Reading a minibinder interface with an MmcQ/YjbR family protein

The surface this binder covers combines aromatic and aliphatic side chains with a positively charged arginine and several lysines, spread over loops, strands and a helix. It belongs to the target, a putative DNA-binding protein of the MmcQ/YjbR family. The binder is a 68-residue minibinder with three helices. Every structure and every effect on binding described here is computed, not measured.

Target sequence: MTDASSLPDSPLAGLRAYALTYPEAWEDHPWGETVVKVRQKIFVFLGRDGAAGCHVTVKLPRSAPFALDMANCAPTGYGLGRAGWITATFGAGEDVPLDLLRAWIKESYQAVAPKKLAARLDTQAATGGAGGEPTA

Starting binder: PPPGRASPPMRRRMARAIRRLARVLHRRDGVSEAEVARELAEAWAELTDRQADTMLQMFQDELEEDAQ

This is the structural model for those sequences.
Amino acid sequence: MTDASSLPDSPLAGLRAYALTYPEAWEDHPWGETVVKVRQKIFVFLGRDGAAGCHVTVKLPRSAPFALDMANCAPTGYGLGRAGWITATFGAGEDVPLDLLRAWIKESYQAVAPKKLAARLDTQAATGGAGGEPTA
Amino acid sequence: PPPGRASPPMRRRMARAIRRLARVLHRRDGVSEAEVARELAEAWAELTDRQADTMLQMFQDELEEDAQ
Repeated sequence: MTDASSLPDSPLAGLRAYALTYPEAWEDHPWGETVVKVRQKIFVFLGRDGAAGCHVTVKLPRSAPFALDMANCAPTGYGLGRAGWITATFGAGEDVPLDLLRAWIKESYQAVAPKKLAARLDTQAATGGAGGEPTA
Repeated sequence: PPPGRASPPMRRRMARAIRRLARVLHRRDGVSEAEVARELAEAWAELTDRQADTMLQMFQDELEEDAQ
């Protein structure tokens, strides 16, 4: 059994756990890196860059202009930036702004999830990492 | 010389997707369809089948929007 805990003891482990609290969220590894999906749509891509660096890719239809003003954020390659995807990159030892990234994961989920699932976040007061997992 | 690009069937899927994405992005932002199509074709030119499939998956909302 392949263990998806390739991110232990890193800021990405907390972001992964947070993303998995969202309704019907599930984890996949399309080419060995971690993504979290709702239905068949990716809403966050979590990758390590070498031993100590990392990147987070999310879809930000509202926040992309703000994110693009930040030095470590860029439009996601392959044209994905035109669809609102942003990649944030952090080198070794860099502080990872977890509160901001969790807010961005929420925005990304709301952008890609079926509208009825996304609407439930408003009634559930959107979890801070402790919400009920929508398990099978 | 090692192959580095997508198979012919995947290249046809990519070409179709690029045309659809160019229409969606033009409707959203007013950018030239031809410019977007050229940009995506250049950006995707060296993708493998697996990379291309992932790109199509990440553009799924836009592709579904065009099909509506």

In the starting model, binder helices 1 and 2 meet the target between Y78 and R82. Helix 3 shares that patch and also reaches the target's W31, W85, K37, K41 and K59. Each round makes replacements in the baseline, the best binder so far, and is judged against it.

1. Q: Which direction does predicted binding move with F59→H? A: Downward. In helix 3, the binder's F59 rests against the target's G79, L80 and A83. Histidine keeps G79 and L80 but loses A83. Its smaller, more polar ring probably covers this nonpolar patch less well, and F59 stays.

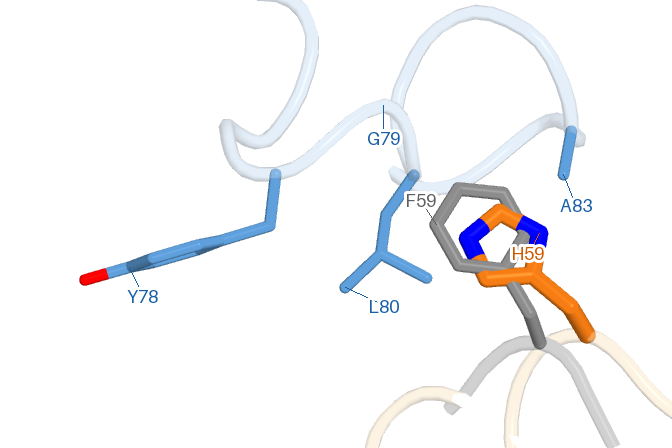
F59→H beside target Y78, G79, L80 and A83, with the old side chain gray, the new one orange and target residues blue. The close-ups each come from a single predicted structure, whose polar contacts are dashed; some don't hold up in repeat predictions, and the text doesn't count them.

2. Q: A quick check on F59→L: predicted gain, loss, or wash? A: Loss. Leucine holds on to target L80 but gives up G79 and A83. Since leucine is also nonpolar, the site seems to need the breadth of the phenyl ring as well as its hydrophobicity. The baseline keeps F59.

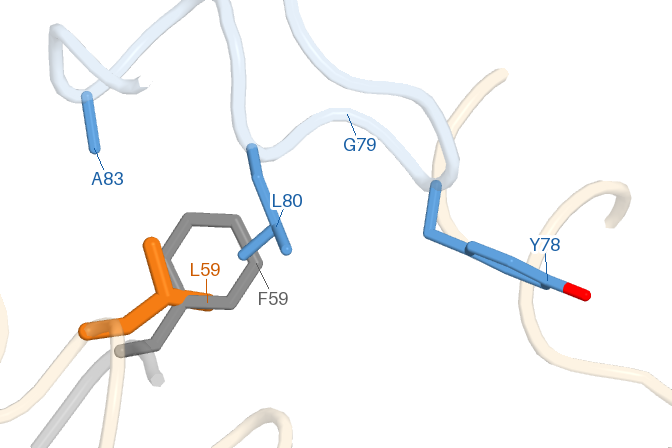
F59→L with target Y78, G79, L80 and A83.

3. Q: Does Q57→E hurt or help modelled binding? A: Neither. A hydrogen bond from helix 3 to target K37 becomes a salt bridge, while binder L40 loses its contact with target G79. The cost of drawing charges out of water may cancel their attraction. Q57 remains.

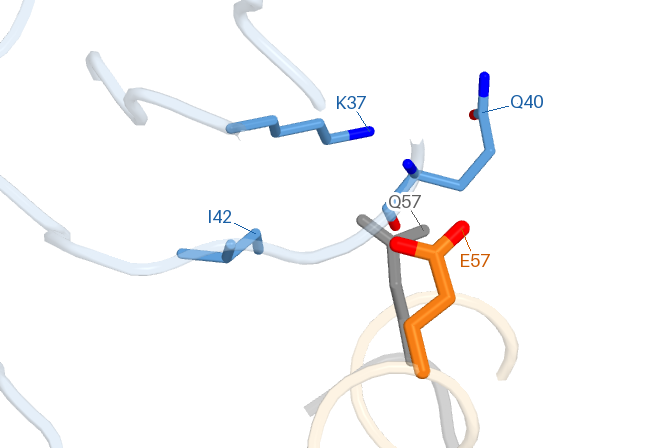
Q57→E near target K37, Q40 and I42.

4. Q: Evaluate E39→V with M58→V: is the predicted binder better, worse, or equivalent? A: Far worse. In the baseline, E39 in helix 2 forms a salt bridge with target R82. M58 in helix 3 nestles among target I42, L80 and W85, its backbone hydrogen-bonded to W85. The variant cannot be placed reliably on the target and is dropped. Valine lacks both glutamate's charge and methionine's reach, so either replacement, or both, could be responsible.

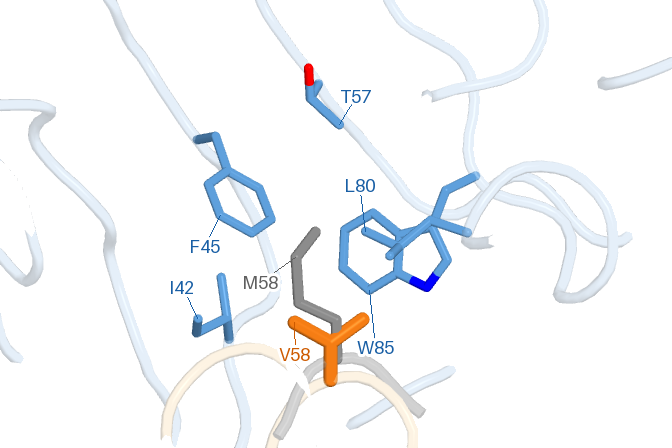
M58→V amid target I42, F45, L80 and W85.

5. Q: Would you expect Q51→Y to help the binder engage the target? A: No, predicted engagement is about the same. Both side chains lie against target W31 from helix 3, and the aromatic ring finds no additional partner. Elsewhere, binder L40 loses contact with target G79. The baseline is unchanged.

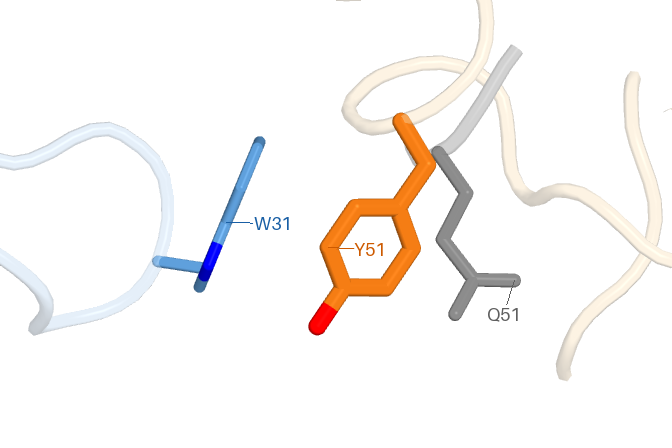
Q51→Y beside target W31.

6. Q: Which way does computed binding move with Q57→S? A: Nowhere; it stays roughly flat. The shorter serine gives up the hydrogen bond to target K37 and only grazes target Q40 and I42. That bond apparently contributes little. The baseline retains Q57.

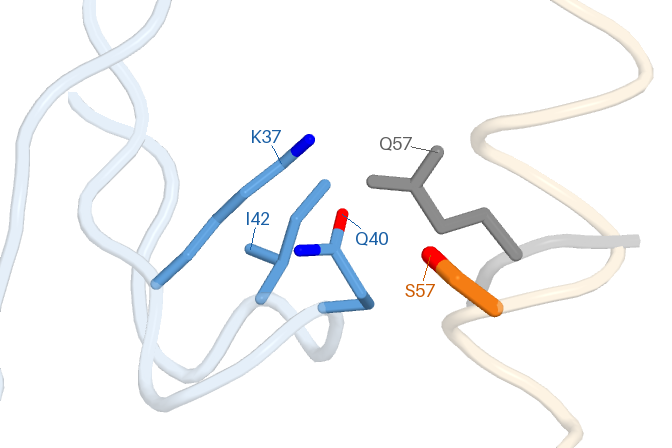
Q57→S with target K37, Q40 and I42.

7. Q: Is M58→L a predicted gain, loss, or wash? A: A wash. Leucine keeps target I42, L80 and W85 and adds F45, but the backbone hydrogen bond to W85 disappears, as does the contact of binder L40 with target G79. This hydrophobic pocket seems to accept another nonpolar side chain of similar size. M58 stays.

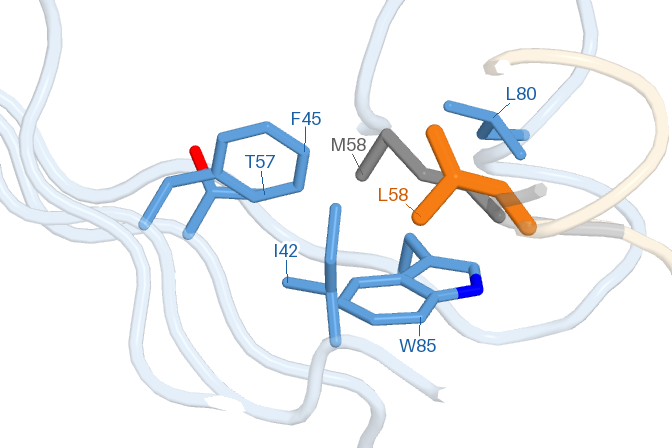
M58→L among target I42, F45, L80 and W85.

8. Q: Does E64→Q help or hurt predicted binding? A: Neither. Late in helix 3, a salt bridge to target K41 dwindles to a glancing contact. Binder D61 also pairs with that lysine, which may make this charge dispensable. E64 is retained.

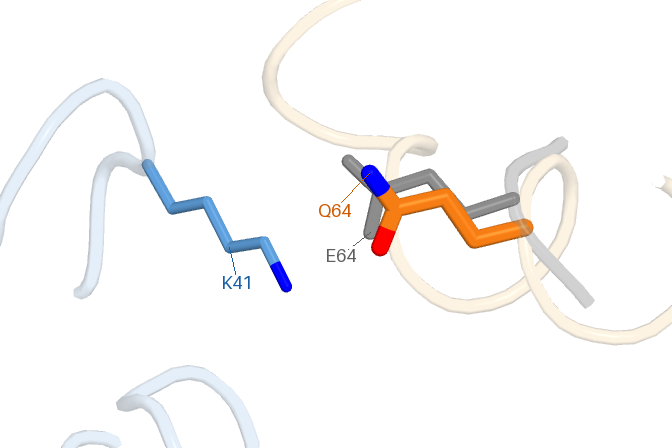
E64→Q next to target K41.

9. Q: Evaluate R50→E: better, worse, or equivalent in the model? A: Better. Near the start of helix 3, arginine hydrogen-bonds to the backbone of target P30. Glutamate instead bonds to the backbone of target W31 and leans against that residue. The gain could come from this new fit or from removing a positive charge facing a lysine-rich surface. E50 enters the baseline.

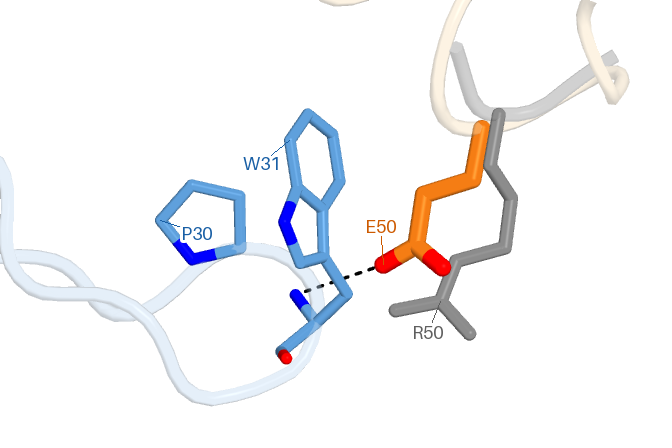
R50→E beside target P30 and W31.

10. Q: Should E50→I help the binder engage the target? A: No, modelled engagement seems unaffected. Isoleucine trades the hydrogen bond and packing at target W31 for contact with P30, and binder Q57 loses its bond to target K37. An uncharged residue doing as well suggests that the previous gain owes much to removing arginine. E50 stays.

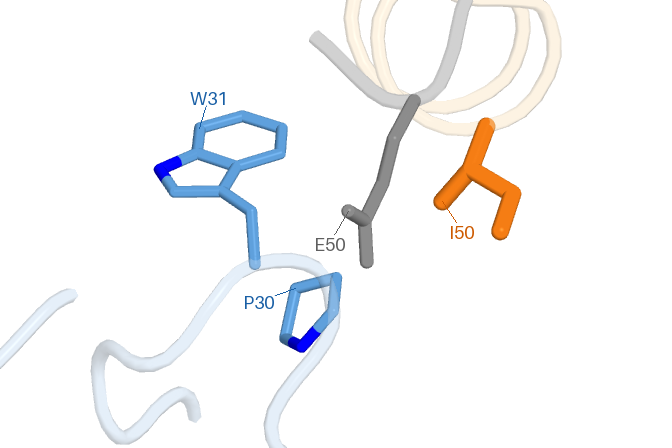
E50→I with target P30 and W31.

11. Q: In which direction does M55→I move predicted binding? A: Upward. Methionine in helix 3 touches target Y78 and L80, whereas isoleucine touches only Y78, so the contacts do not explain the gain. One possibility is that the stiffer, branched side chain gives up less freedom on binding. I55 is carried forward.

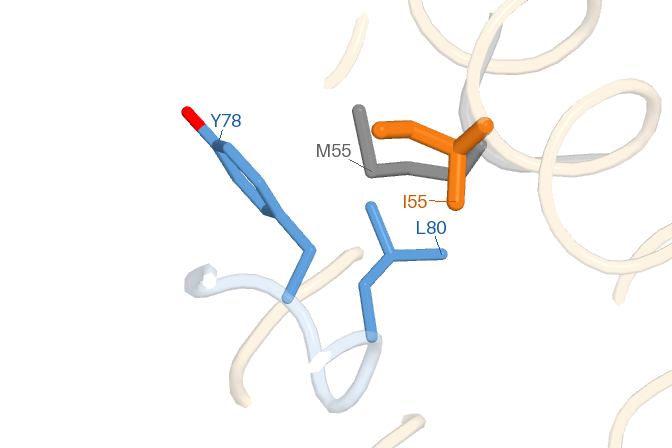
M55→I near target Y78 and L80.

12. Q: A quick check on V31→Y with E62→F: computed gain, loss, or wash? A: Loss. In a binder loop, V31 only brushes target R82, and tyrosine makes fuller contact. In helix 3, F62 keeps target A83 but forfeits glutamate's salt bridge to target K59. The lost charge pair is a plausible cause, though the two replacements are not separated. Neither is kept.

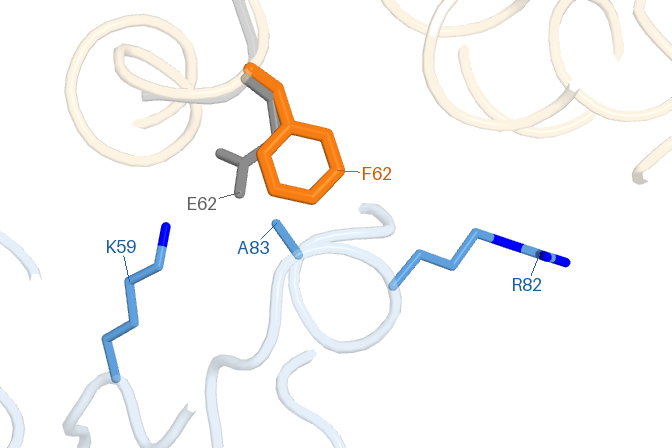
E62→F with target K59, R82 and A83.

13. Q: Does L25→F together with L47→V hurt or help predicted binding? A: It helps. From helix 1, phenylalanine keeps leucine's contact with target R82 and extends to A83. In the loop after helix 2, the smaller valine still meets target Y78. Wider coverage by the ring may explain the gain, but the credit belongs to the pair. Both join the baseline.

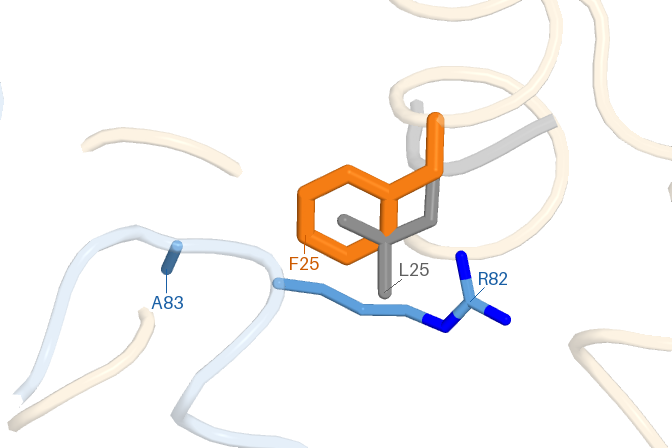
L25→F beside target R82 and A83.

14. Q: Evaluate A43→L: a better, worse, or equivalent binder by prediction? A: Equivalent. This helix 2 position sits against target Y78 with either side chain, while binder V36 loses contact with target R82. The extra bulk appears to fit without net benefit, so A43 remains.

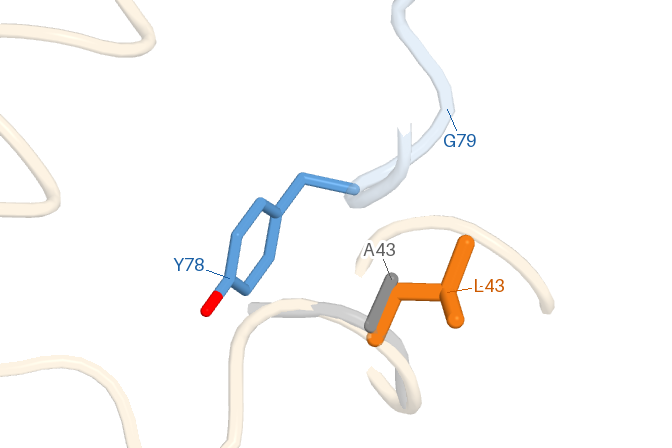
A43→L near target Y78 and G79.

15. Q: Would you expect L40→W to improve engagement? A: No, it is predicted to hinder it. In the current baseline, L40 in helix 2 only skims target Y78 and G79. Tryptophan presses against target G79 and R82 and hydrogen-bonds to the G79 backbone. These added contacts do not account for the loss; perhaps the large ring is awkward to accommodate. L40 stays.

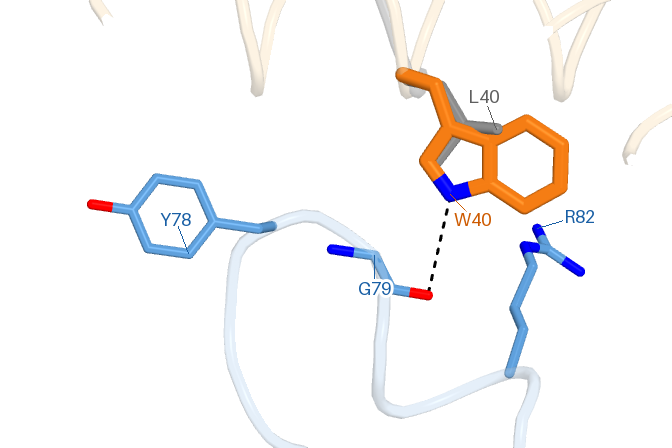
L40→W with target Y78, G79 and R82.

16. Q: Where does predicted binding go with A43→L plus E50→M? A: Sharply downward. In the baseline, A43 meets target Y78 and E50 meets target W31, but the variant has no dependable bound arrangement to compare. A43→L alone is neutral, which points to methionine or to the combination. Because isoleucine is tolerated at binder position 50 in round 10, loss of charge alone is an unlikely explanation. The pair is dropped.

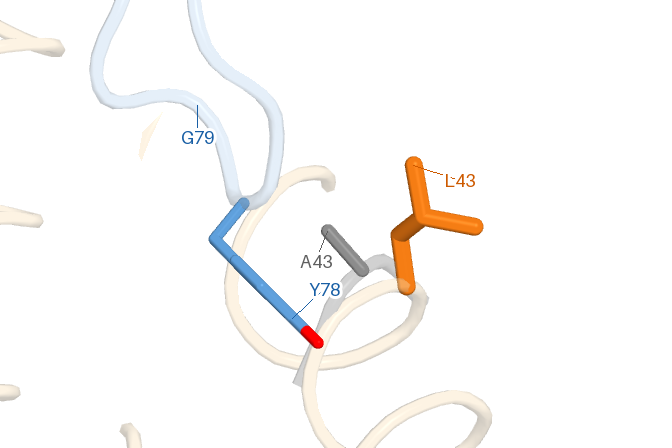
A43→L near target Y78 and G79, with the variant superimposed on the baseline's pose.

17. Q: Is M58→E a gain, loss, or wash in the model? A: A large loss. Methionine lies against target L80 and W85. Glutamate keeps W85, touches target I42 and bonds to its backbone, but loses L80 and the backbone hydrogen bond to W85. Binder E64 also loses its salt bridge to target K41. Burying a charge in a hydrophobic pocket probably costs far more than the new bond repays. M58 remains.

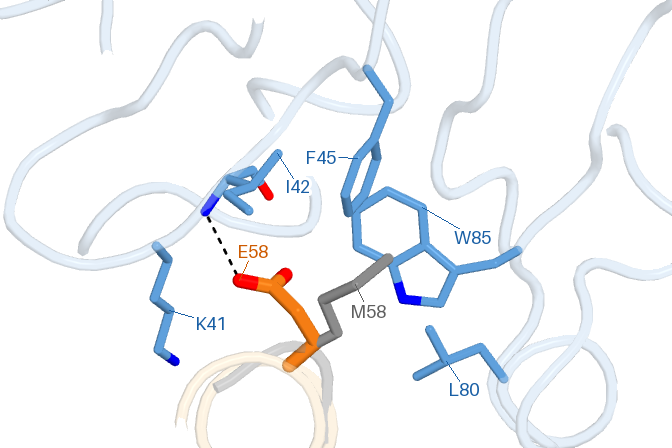
M58→E amid target K41, I42, F45, L80 and W85.

18. Q: Does Q57→T hurt or help computed binding? A: Neither. In this baseline, Q57 makes only faint contact with target K37 and Q40, and threonine is similarly remote from Q40 and I42. Along with the glutamate and serine results, this suggests a peripheral position. The baseline holds.

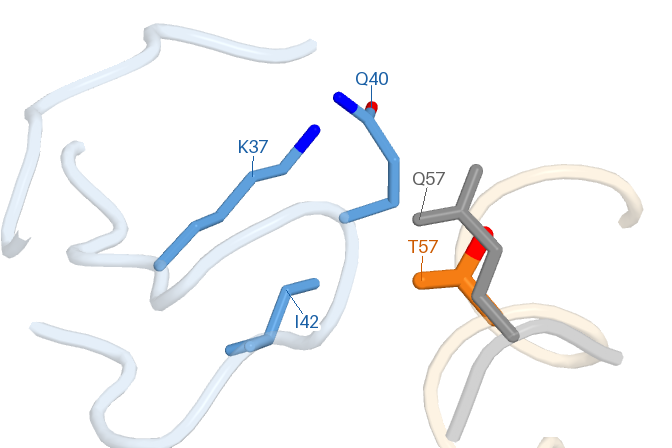
Q57→T near target K37, Q40 and I42.

19. Q: Evaluate A43→R: is the modelled binder better, worse, or equivalent? A: Equivalent. Like alanine, arginine rests against target Y78, and it gains no salt bridge. Its flexible chain may let the charged tip stay in water. A43 is kept.

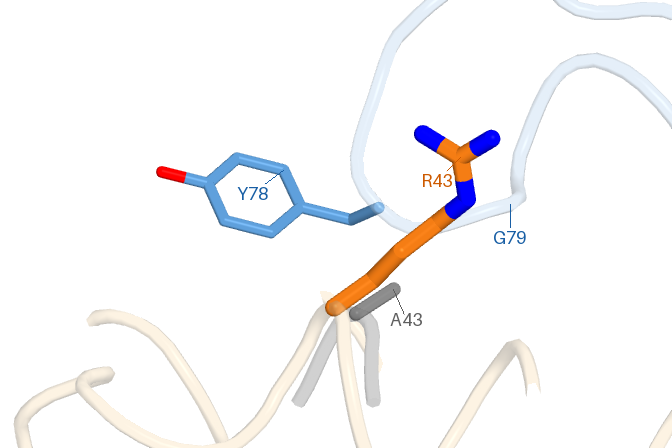
A43→R beside target Y78 and G79.

The best design overall is the baseline set in round 13, carrying L25→F, L47→V, R50→E and M55→I. It is predicted to bind far better than the start, and its interface is modelled with confidence.

Final binder: PPPGRASPPMRRRMARAIRRLARVFHRRDGVSEAEVARELAEAWAEVTDEQADTILQMFQDELEEDAQ

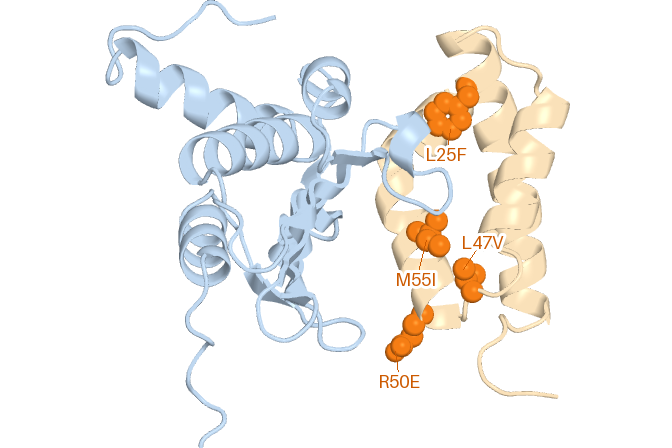
The whole final complex, with the target pale blue, the binder pale orange and side chains that differ from the start as orange spheres.

What does this target want from a binder? The predictions favor a nonpolar center on helix 3: methionine or leucine at 58 against target L80 and W85, phenylalanine at 59 across target G79, L80 and A83, and isoleucine at 55 against target Y78. Binder W44, never varied, also lies against Y78 and bonds to its backbone. Binder F25 and V47 are favored as a pair.

Around that center, the best model pairs binder E39 with target R82, and binder D61, E62 and E64 with target K41 and K59, although the charge at 64 appears optional. Binder E50, Q51 and T54 cover target W31, with glutamate preferred to arginine at 50 and isoleucine about as good. Binder positions 43, 51 and 57 tolerate the single replacements tried.

The predictions argue against a negative charge at binder position 58, histidine or leucine at 59, and tryptophan at 40. They also disfavor the pairs V39 with V58, Y31 with F62, and L43 with M50. On this surface, matching the local chemistry appears to matter more than adding contacts.